# A nanobody against the flagellar chaperone FliS

The target is the flagellar secretion chaperone FliS from Alphaproteobacteria: MSNGEKLDSLFLVDNKEATVGAINNIKKIIKLTLDQIEQLKSEKVHNSKSIELCQNTIKNLYMLINTIDKERNTTISKDLDYLYKHCLFAVVRVRDHKDFDFLDGCIQILSDITEGWDRVGSAVKKAPAFG

The starting nanobody, numbered sequentially like the target: QVQLQESGGGLVQAGGSLRLSCAASGRTDIIKTMGWFRQAPGKEREFVTAIRWSGGSTNYADSVKGRFTISRDNAKNTAYLQMNSLKPEDTAVYYCAGSRLPFVTFEYLFLYWGQGTQVTVSS

Backbone model:
């Protein structure tokens, strides 16, 4: 398995604009997920509304996991799968166990993934067309 | 903020060994993964190895597995890369990198980078 990855082949598209567009869509889902987690953390309650919020958050995390191209089995795929599943664990702890302790870690993970995607997007825009 | 400083690079003959060091300073408590990347002339930067700061779990690129060992000294906030059985294809600038994320290997998830140290392996 190659440890090097071509940035313009991260998605099954062959142009910079489509790649940047896919990155932007992923970042929107992450932003929604972050907002939901921030709300869970700030309200710190366990009732039917907060359980529904957890389930919507879990849905968004599965959407993020499903953006991963498992067929490539790349370093980014392995890292993101591991990190998103950690966030799933954190939200499940709120839903099932009234345990809010893992949410700060989840917020840090999603924020750093967003920053990582920002840097990938910048690198894609700057990459030479031939190389 | 976190500062990373590599040392230990140099010229070595094929089959030889080198030990690189990466000293971390500043807010080192936020670093969950320390790693080494390398960039040969004309090539993209590539992952070499990483160590999870808590627990010490390691990951190695296939090209260096069995020859390179990453370790850490918690008291000195320093990561080490022991490079044995060096080959001319190991010639590169080696970069130390740090991440706030646990056990990652993708270079764009590492936020902190040293300036690099040259390793040259002569045949």
């Amino acid at each position: 398995m190659s440890n090097g990855e071509k940035l313009d082949s991260l998605f099954l598209v062959d142009n910079k604009e489509a790649t940047v567009g896919a990155i932007n869509n992923i970042k929107k889902i992450i932003k929604l997920t972050l907002d939901q987690i921030e709300q869970l953390k700030s309200e710190k309650v366990h009732n039917s509304k907060s359980i529904e919020l957890c389930q919507n958050t879990i849905k968004n995390l599965y959407m993020l996991i499903n953006t991963i191209d498992k067929e490539r089995n790349t370093t980014i795929s392995k890292d993101l799968d591991y990190l998103y599943k950690h966030c799933l664990f954190a939200v499940v702890r709120v839903r099932d166990h009234k345990d809010f302790d893992f949410l700060d870690g989840c917020i840090q993970i999603l924020s750093d993934i967003t920053e990582g995607w920002d840097r990938v997007g910048s690198a894609v825009k700057k990459a030479p067309a031939f190389g | 903020q976190v500062q990373l400083q590599e040392s230990g690079g140099g010229l070595v003959q094929a089959g030889g060994s080198l030990r690189l060091s990466c000293a971390a300073s500043g807010r080192t408590d936020i670093i969950k993964t320390m790693g080494w990347f390398r960039q040969a002339p004309g090539k993209e930067r590539e992952f070499v190895t990483a160590i999870r700061w808590s627990g010490g779990s390691t990951n190695y690129a296939d090209s260096v597995k069995g020859r390179f060992t990453i370790s850490r000294d918690n008291a000195k906030n320093t990561a080490y890369l022991q490079m044995n059985s060096l080959k001319p294809e190991d010639t590169a600038v080696y970069y130390c990198a740090g991440s706030r994320l646990p056990f990652v290997t993708f270079e764009y998830l590492f936020l902190y980078w040293g300036q690099g140290t040259q390793v040259t392996v002569s045949s």

Every structure and effect described here is a computed prediction, without experimental confirmation.

## CDR3 along the target helices

Step 1 combines E107Y and L109F in the binder's CDR3. Glu107 only grazes target Arg119, while Leu109 rests against target Asp79 and Ile113. I'd call the pair a predicted winner for binding, and it becomes the parent sequence. Tyr107 meets target Asn3, Phe109 adds target Leu80, Leu83 and Gly116 to the leucine's contacts, and binder Arg100 gains a salt bridge to target Glu115. The ring plausibly fills a hydrophobic space between helices more completely, though this step cannot separate the two replacements.

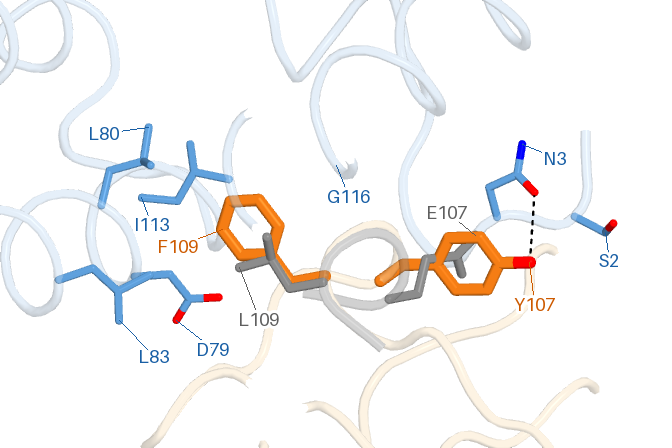
L109F and E107Y, with old side chains in gray, new ones in orange and target residues, including Asn3, Leu80, Leu83 and Ile113, in blue. The close-ups each come from a single predicted structure, whose polar contacts are dashed; a bond that most other predictions lack is treated as absent in the text.

Step 2 is P102V, at a proline lying against target Tyr82, Leu83 and Ile109. Applied to this binder, it yields a looser predicted binder and is dropped. Valine only brushes Tyr82 and Leu83 and loses Ile109, suggesting that proline's ring, or the bend it imposes, suits this patch better.

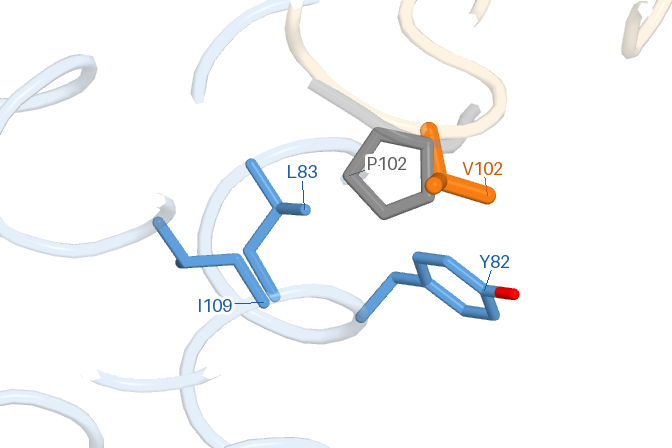
P102V beside target Tyr82, Leu83 and Ile109.

Step 3 pairs F103L with Y107R. Phe103 lightly touches target Asp79 and Tyr82, and Tyr107 contacts target Asn3. The predicted effect, judged against the parent sequence, is neutral, and neither is kept. Leu103 just reaches Asp79 and Arg107 finds no stable partner, so both aromatic rings appear dispensable.

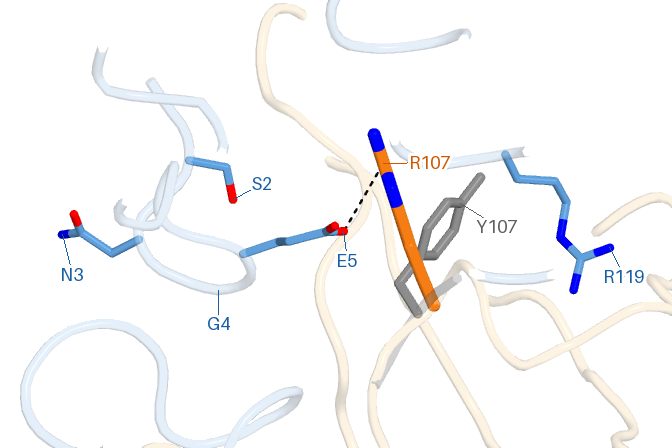
Y107R near target Asn3, Glu5 and Arg119.

Step 4 models L111P, where the leucine makes only glancing contact with target Glu115 and Arg119. It appears to enhance predicted binding and joins the parent sequence. Pro111 itself merely skims Arg119, but binder Glu44 now meets target Asn3, and binder Phe106 meets target Glu5. Proline restricts the backbone, so it may help by holding the loop in a favorable shape.

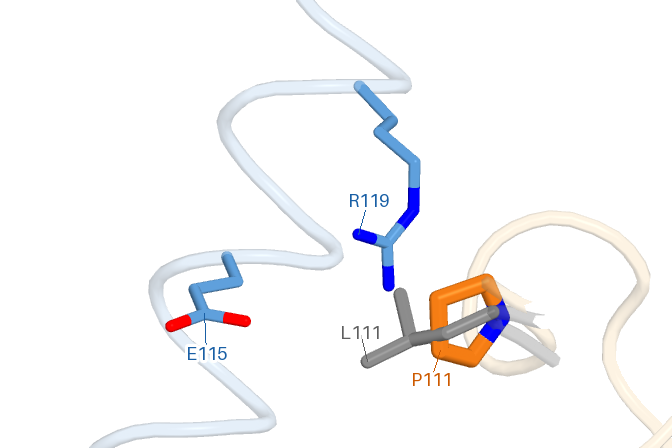
L111P beside target Glu115 and Arg119.

## The acidic residues and the hydrophobic surface between them

Step 5 makes R100P and T105G. Arg100 forms a salt bridge with target Asp112, while Thr105 hydrogen-bonds to target Asp79 through both backbone and side chain. All told, this variant is predicted to bind far more weakly and is discarded. It cannot be placed reliably on the target. Losing both the charge and the hydroxyl could explain this, as could altered loop geometry, and neither replacement can be blamed alone.

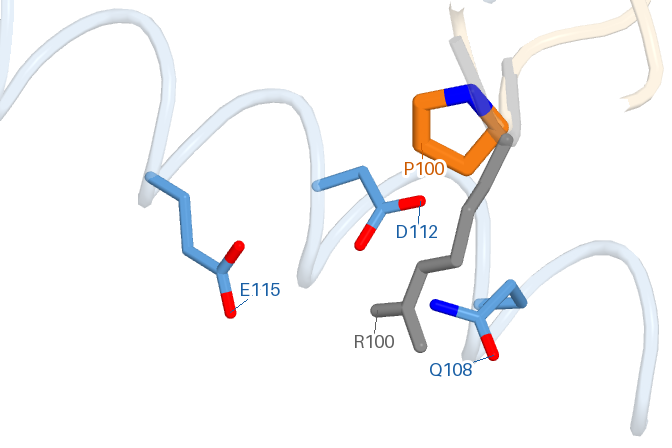
R100P laid onto the parent's pose, near target Gln108, Asp112 and Glu115.

Step 6 combines L101T and Y107N. Leu101 sits against target Leu83, Ile109 and Asp112, and Tyr107 against target Asn3. Think of the pair as a large predicted downgrade, which is not carried forward. Thr101 gains a hydrogen bond to Asp112 but loses Ile109, Asn107 has no lasting contact, and binder Arg100 stops packing against Asp112. Since position 107 tolerated arginine, the likelier cause is the loss of leucine's hydrophobic bulk.

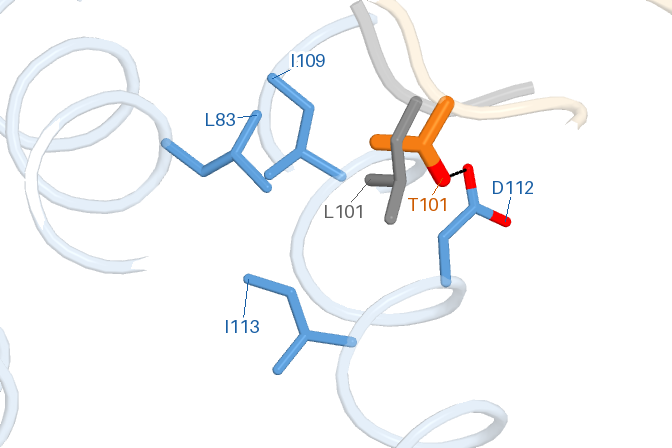
L101T among target Leu83, Ile109, Asp112 and Ile113.

Step 7 is F109Y, at a ring surrounded in this parent sequence by target Ile76, Asp79, Leu80, Leu83 and Gly116. I'd expect it to be a heavy loser for binding, and phenylalanine stays. Tyr109 keeps Asp79, Leu80 and Gly116 but loses Ile76 and Leu83. The only chemical difference is a hydroxyl, which probably finds neither room nor a hydrogen-bond partner in this largely nonpolar site.

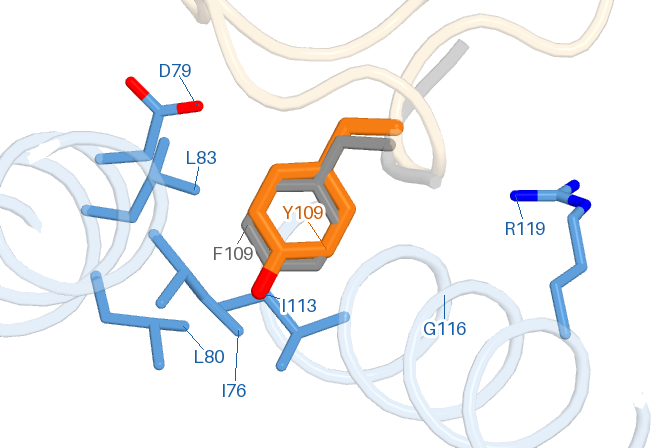
F109Y among target Ile76, Asp79, Leu80, Leu83 and Gly116.

Step 8 pairs Y107F with Y108W. Tyr107 touches target Asn3. Tyr108 lies against target Asn3, Leu7, Arg119, Val120 and Ala123, with hydrogen bonds to the target's Met1 backbone and, through its own backbone, to Arg119. Together the replacements yield a looser binder in the prediction and are set aside. Phe107 shifts to target Gly4, while Trp108 loses Met1 and Asn3 but keeps the rest. Tyrosine's size and hydroxyl may suit position 108 better, although its effect is not isolated.

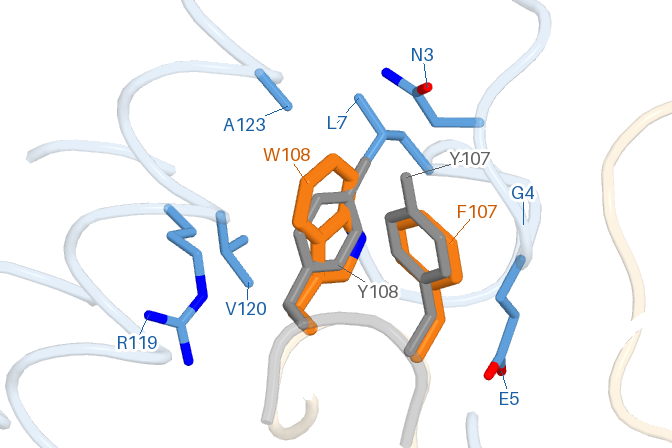
Y108W and Y107F near target Asn3, Gly4, Leu7, Arg119 and Val120.

Step 9 makes R100K and F106P. Arg100 pairs with target Asp112, while Phe106 contacts target Glu5, Thr75, Ile76 and Val120 and hydrogen-bonds through its backbone to Asp79. The computed effect on binding is a large reduction, so the parent sequence stands. No dependable binding mode emerges. Lysine preserves the charge, whereas proline removes both the aromatic ring and the backbone NH, making F106P the stronger suspect without clearing R100K.

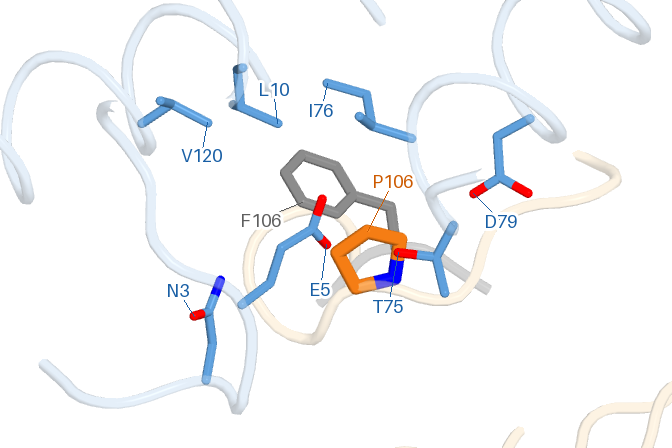
F106P laid onto the parent's pose, near target Thr75, Ile76, Asp79 and Val120.

## Around Tyr82 and the neighboring helices

Step 10 models P102V again, now alongside Pro111, with Pro102 resting on target Leu83 and Ile109. It appears to impair predicted binding and is dropped. Val102 contacts only target Tyr82, which binder Phe103 no longer holds. The same result in two backgrounds supports the idea that proline seats this stretch against the hydrophobic patch.

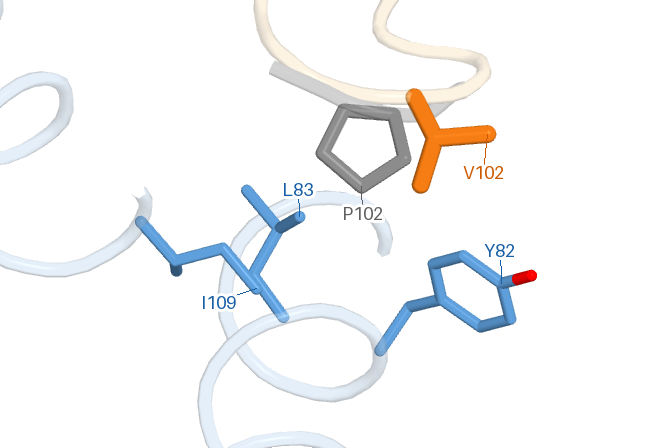
P102V in the Pro111 background, with target Tyr82, Leu83 and Ile109.

Step 11 combines F103V and V104A. Phe103 leans on target Tyr82, and Val104 on target Asp79 and Leu83. Overall, the variant is predicted to bind more strongly and becomes the parent sequence. Val103 contacts both Asp79 and Tyr82, Ala104 only grazes Asp79, and binder Thr105 gains target Thr75. Binder Glu44 and Phe106 lose their contacts near the target's N-terminus. Smaller side chains may let the loop settle better against the helix, but the credit belongs to the pair.

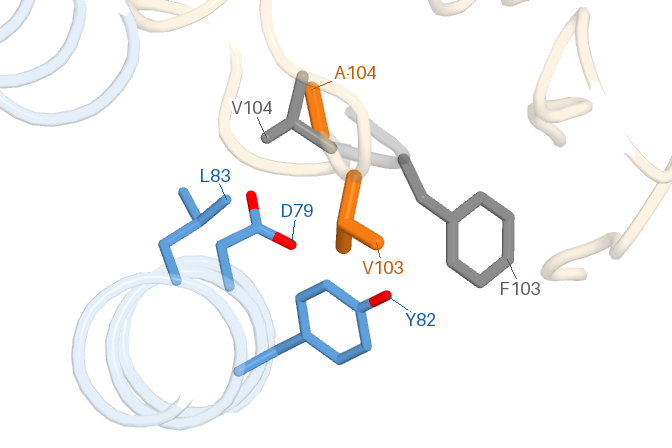
F103V and V104A against target Asp79, Tyr82 and Leu83.

Step 12 is F109Q, with Phe109 now enclosed by target Asp79, Leu80, Ile113 and Gly116. Think of it as a severe downgrade to predicted binding, and it is not kept. The binder's placement becomes uncertain. A flexible polar amide is presumably a poor substitute for a hydrophobic ring, consistent with the cost of tyrosine's hydroxyl.

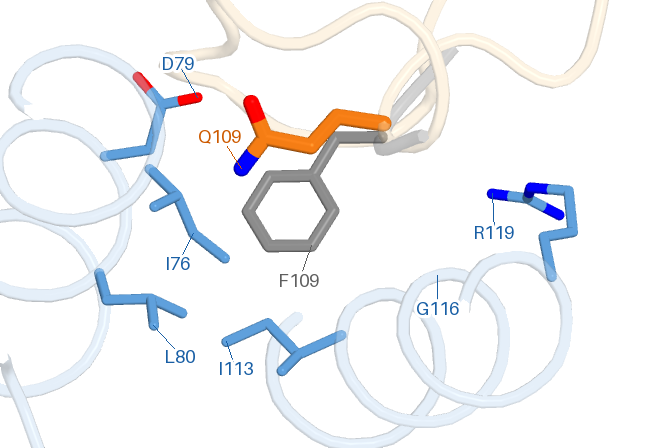
F109Q laid onto the parent's pose, near target Asp79, Leu80, Ile113 and Gly116.

Step 13 is V103I, at a valine touching target Asp79 and Tyr82. I'd call it neutral for predicted binding, and valine remains. Ile103 keeps Tyr82 and gives up Asp79, which suggests some latitude in side-chain size here.

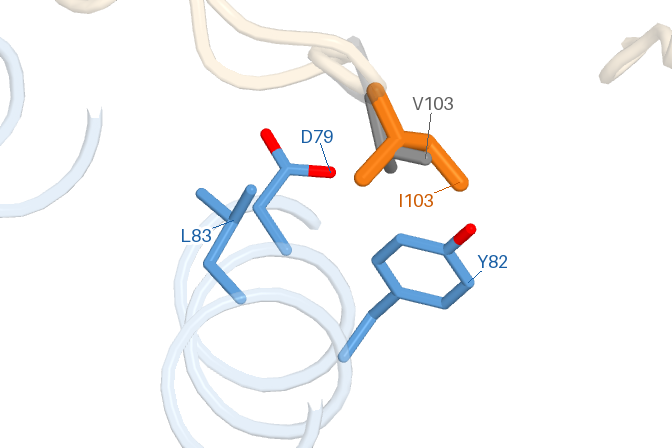
V103I beside target Asp79, Tyr82 and Leu83.

Step 14 pairs Y108L with F109N. Tyr108 covers target Leu7, Arg119, Val120 and Ala123, and Phe109 sits among target Asp79, Leu80, Ile113 and Gly116. The pair yields a much looser predicted binder and is rejected. No well-defined complex results once both rings are gone. A polar residue at 109 could account for that alone, so this says little about leucine at 108.

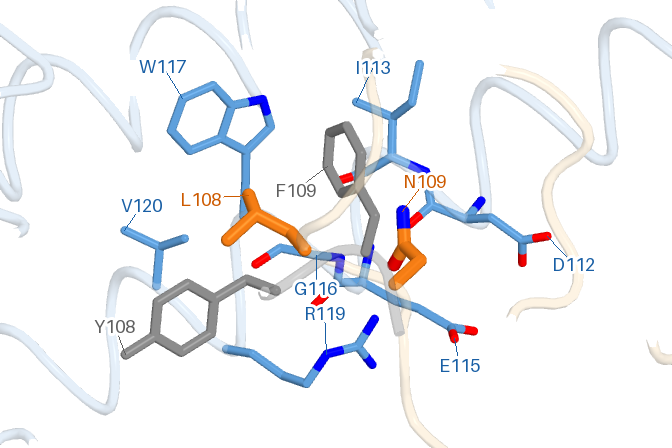
Y108L and F109N laid onto the parent's pose, near target Ile113, Gly116, Arg119 and Val120.

Step 15 combines R52N in CDR2 with V103A. Arg52 hydrogen-bonds to target Tyr82, and Val103 contacts target Asp79 and Tyr82. Against the parent sequence, the computed effect is neutral, and neither is adopted. Asn52 has no consistent contact, while Ala103 still reaches Tyr82. Unless the two changes offset each other, the CDR2 hydrogen bond contributes little.

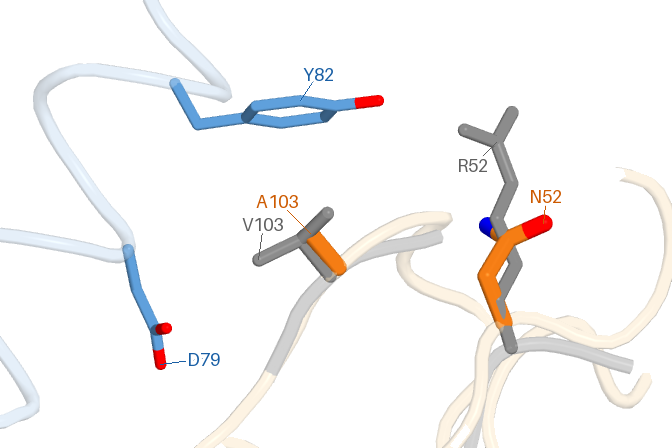
V103A and R52N near target Asp79 and Tyr82.

## The Arg119 side of the interface

Step 16 models Y108D, replacing the ring that spans target Leu7, Arg119, Val120 and Ala123. It appears to impair predicted binding severely, and tyrosine is retained. Asp108 keeps the backbone hydrogen bond to Arg119 and still touches Arg119 and Val120, but loses Leu7 and Ala123. A negative charge beside an arginine might seem attractive, yet no salt bridge appears. This site seems to depend on broad, mostly nonpolar coverage.

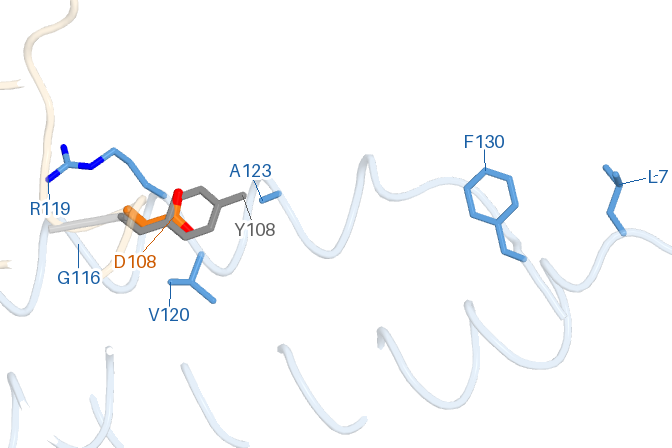
Y108D near target Leu7, Arg119, Val120 and Ala123.

Step 17 is Y107E, restoring the starting residue where tyrosine now has no persistent target contact. All told, the variant is predicted to bind about the same, and Tyr107 stays. Glu107 finds no partner either. Although the background has changed, this suggests that L109F supplied most of the gain in step 1.

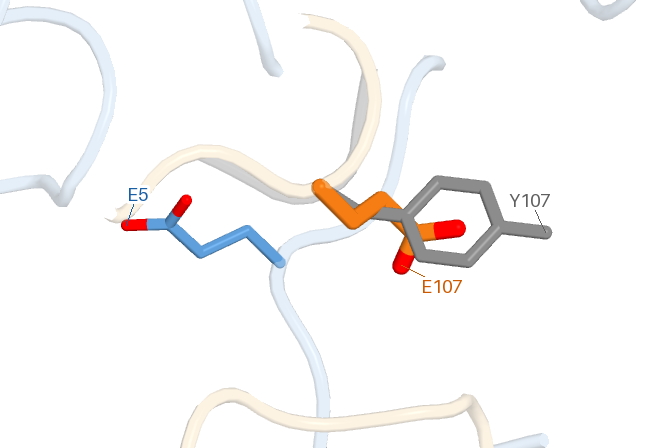
Y107E near target Glu5.

Step 18 pairs Y107Q with F109Y. Tyr107 holds no regular contact, while Phe109 lies against target Asp79, Leu80, Ile113 and Gly116. Think of this as a large downgrade in predicted binding, leaving the parent sequence unchanged. The complex cannot be modeled with confidence. Position 107 has been permissive and F109Y was costly alone, so the added hydroxyl is again the probable cause.

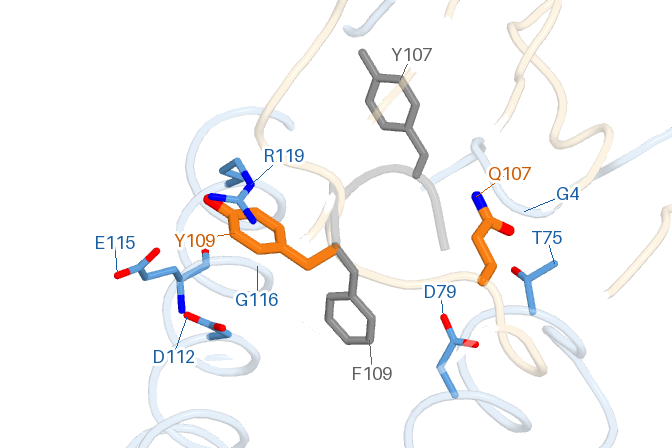
F109Y and Y107Q laid onto the parent's pose, near target Asp79, Gly116 and Arg119.

## What FliS wants from a binder

The best design comes from step 11 and carries F103V, V104A, E107Y, L109F and L111P: QVQLQESGGGLVQAGGSLRLSCAASGRTDIIKTMGWFRQAPGKEREFVTAIRWSGGSTNYADSVKGRFTISRDNAKNTAYLQMNSLKPEDTAVYYCAGSRLPVATFYYFFPYWGQGTQVTVSS

It is predicted to bind far better than the starting nanobody, with a confidently modeled interface.

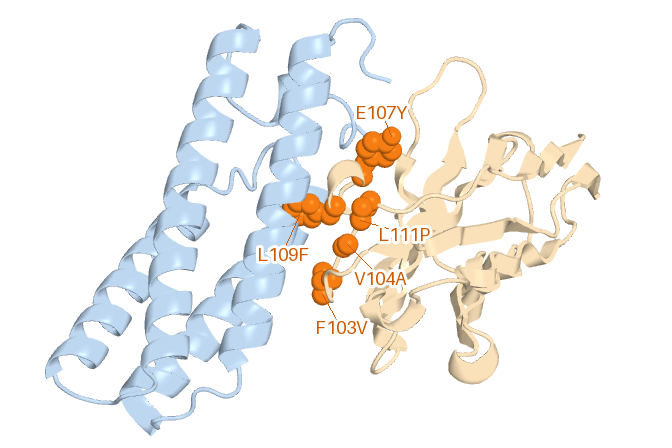
The final complex, with the target in pale blue, the binder in pale orange and side chains that differ from the start as orange spheres.

The predictions favor a CDR3 that lays hydrophobic side chains across the target's helices. The clearest preference is phenylalanine at binder position 109, against target Leu80, Ile113 and Gly116, with tyrosine beside it at 108 covering target Leu7, Arg119, Val120 and Ala123. Binder Pro102 is favored against target Leu83 and Ile109, and Leu101 probably serves the same patch.

Binder Arg100 forms salt bridges with target Asp112 and Glu115, Thr105 and the Phe106 backbone hydrogen-bond to target Asp79, and the Phe106 ring covers target Thr75, Ile76 and Val120. These look worth preserving, though they were only changed in pairs. The predictions also favor proline at 111 and smaller residues at 103 and 104 together, while 103, 107 and probably 52 leave room for variation.

The replacements to avoid, on these predictions, are polar groups at 109, even a single hydroxyl, aspartate at 108 and valine at 102. Trading hydrophobic bulk for a hydrogen bond at 101, or removing the ring and backbone NH at 106, also looks unfavorable.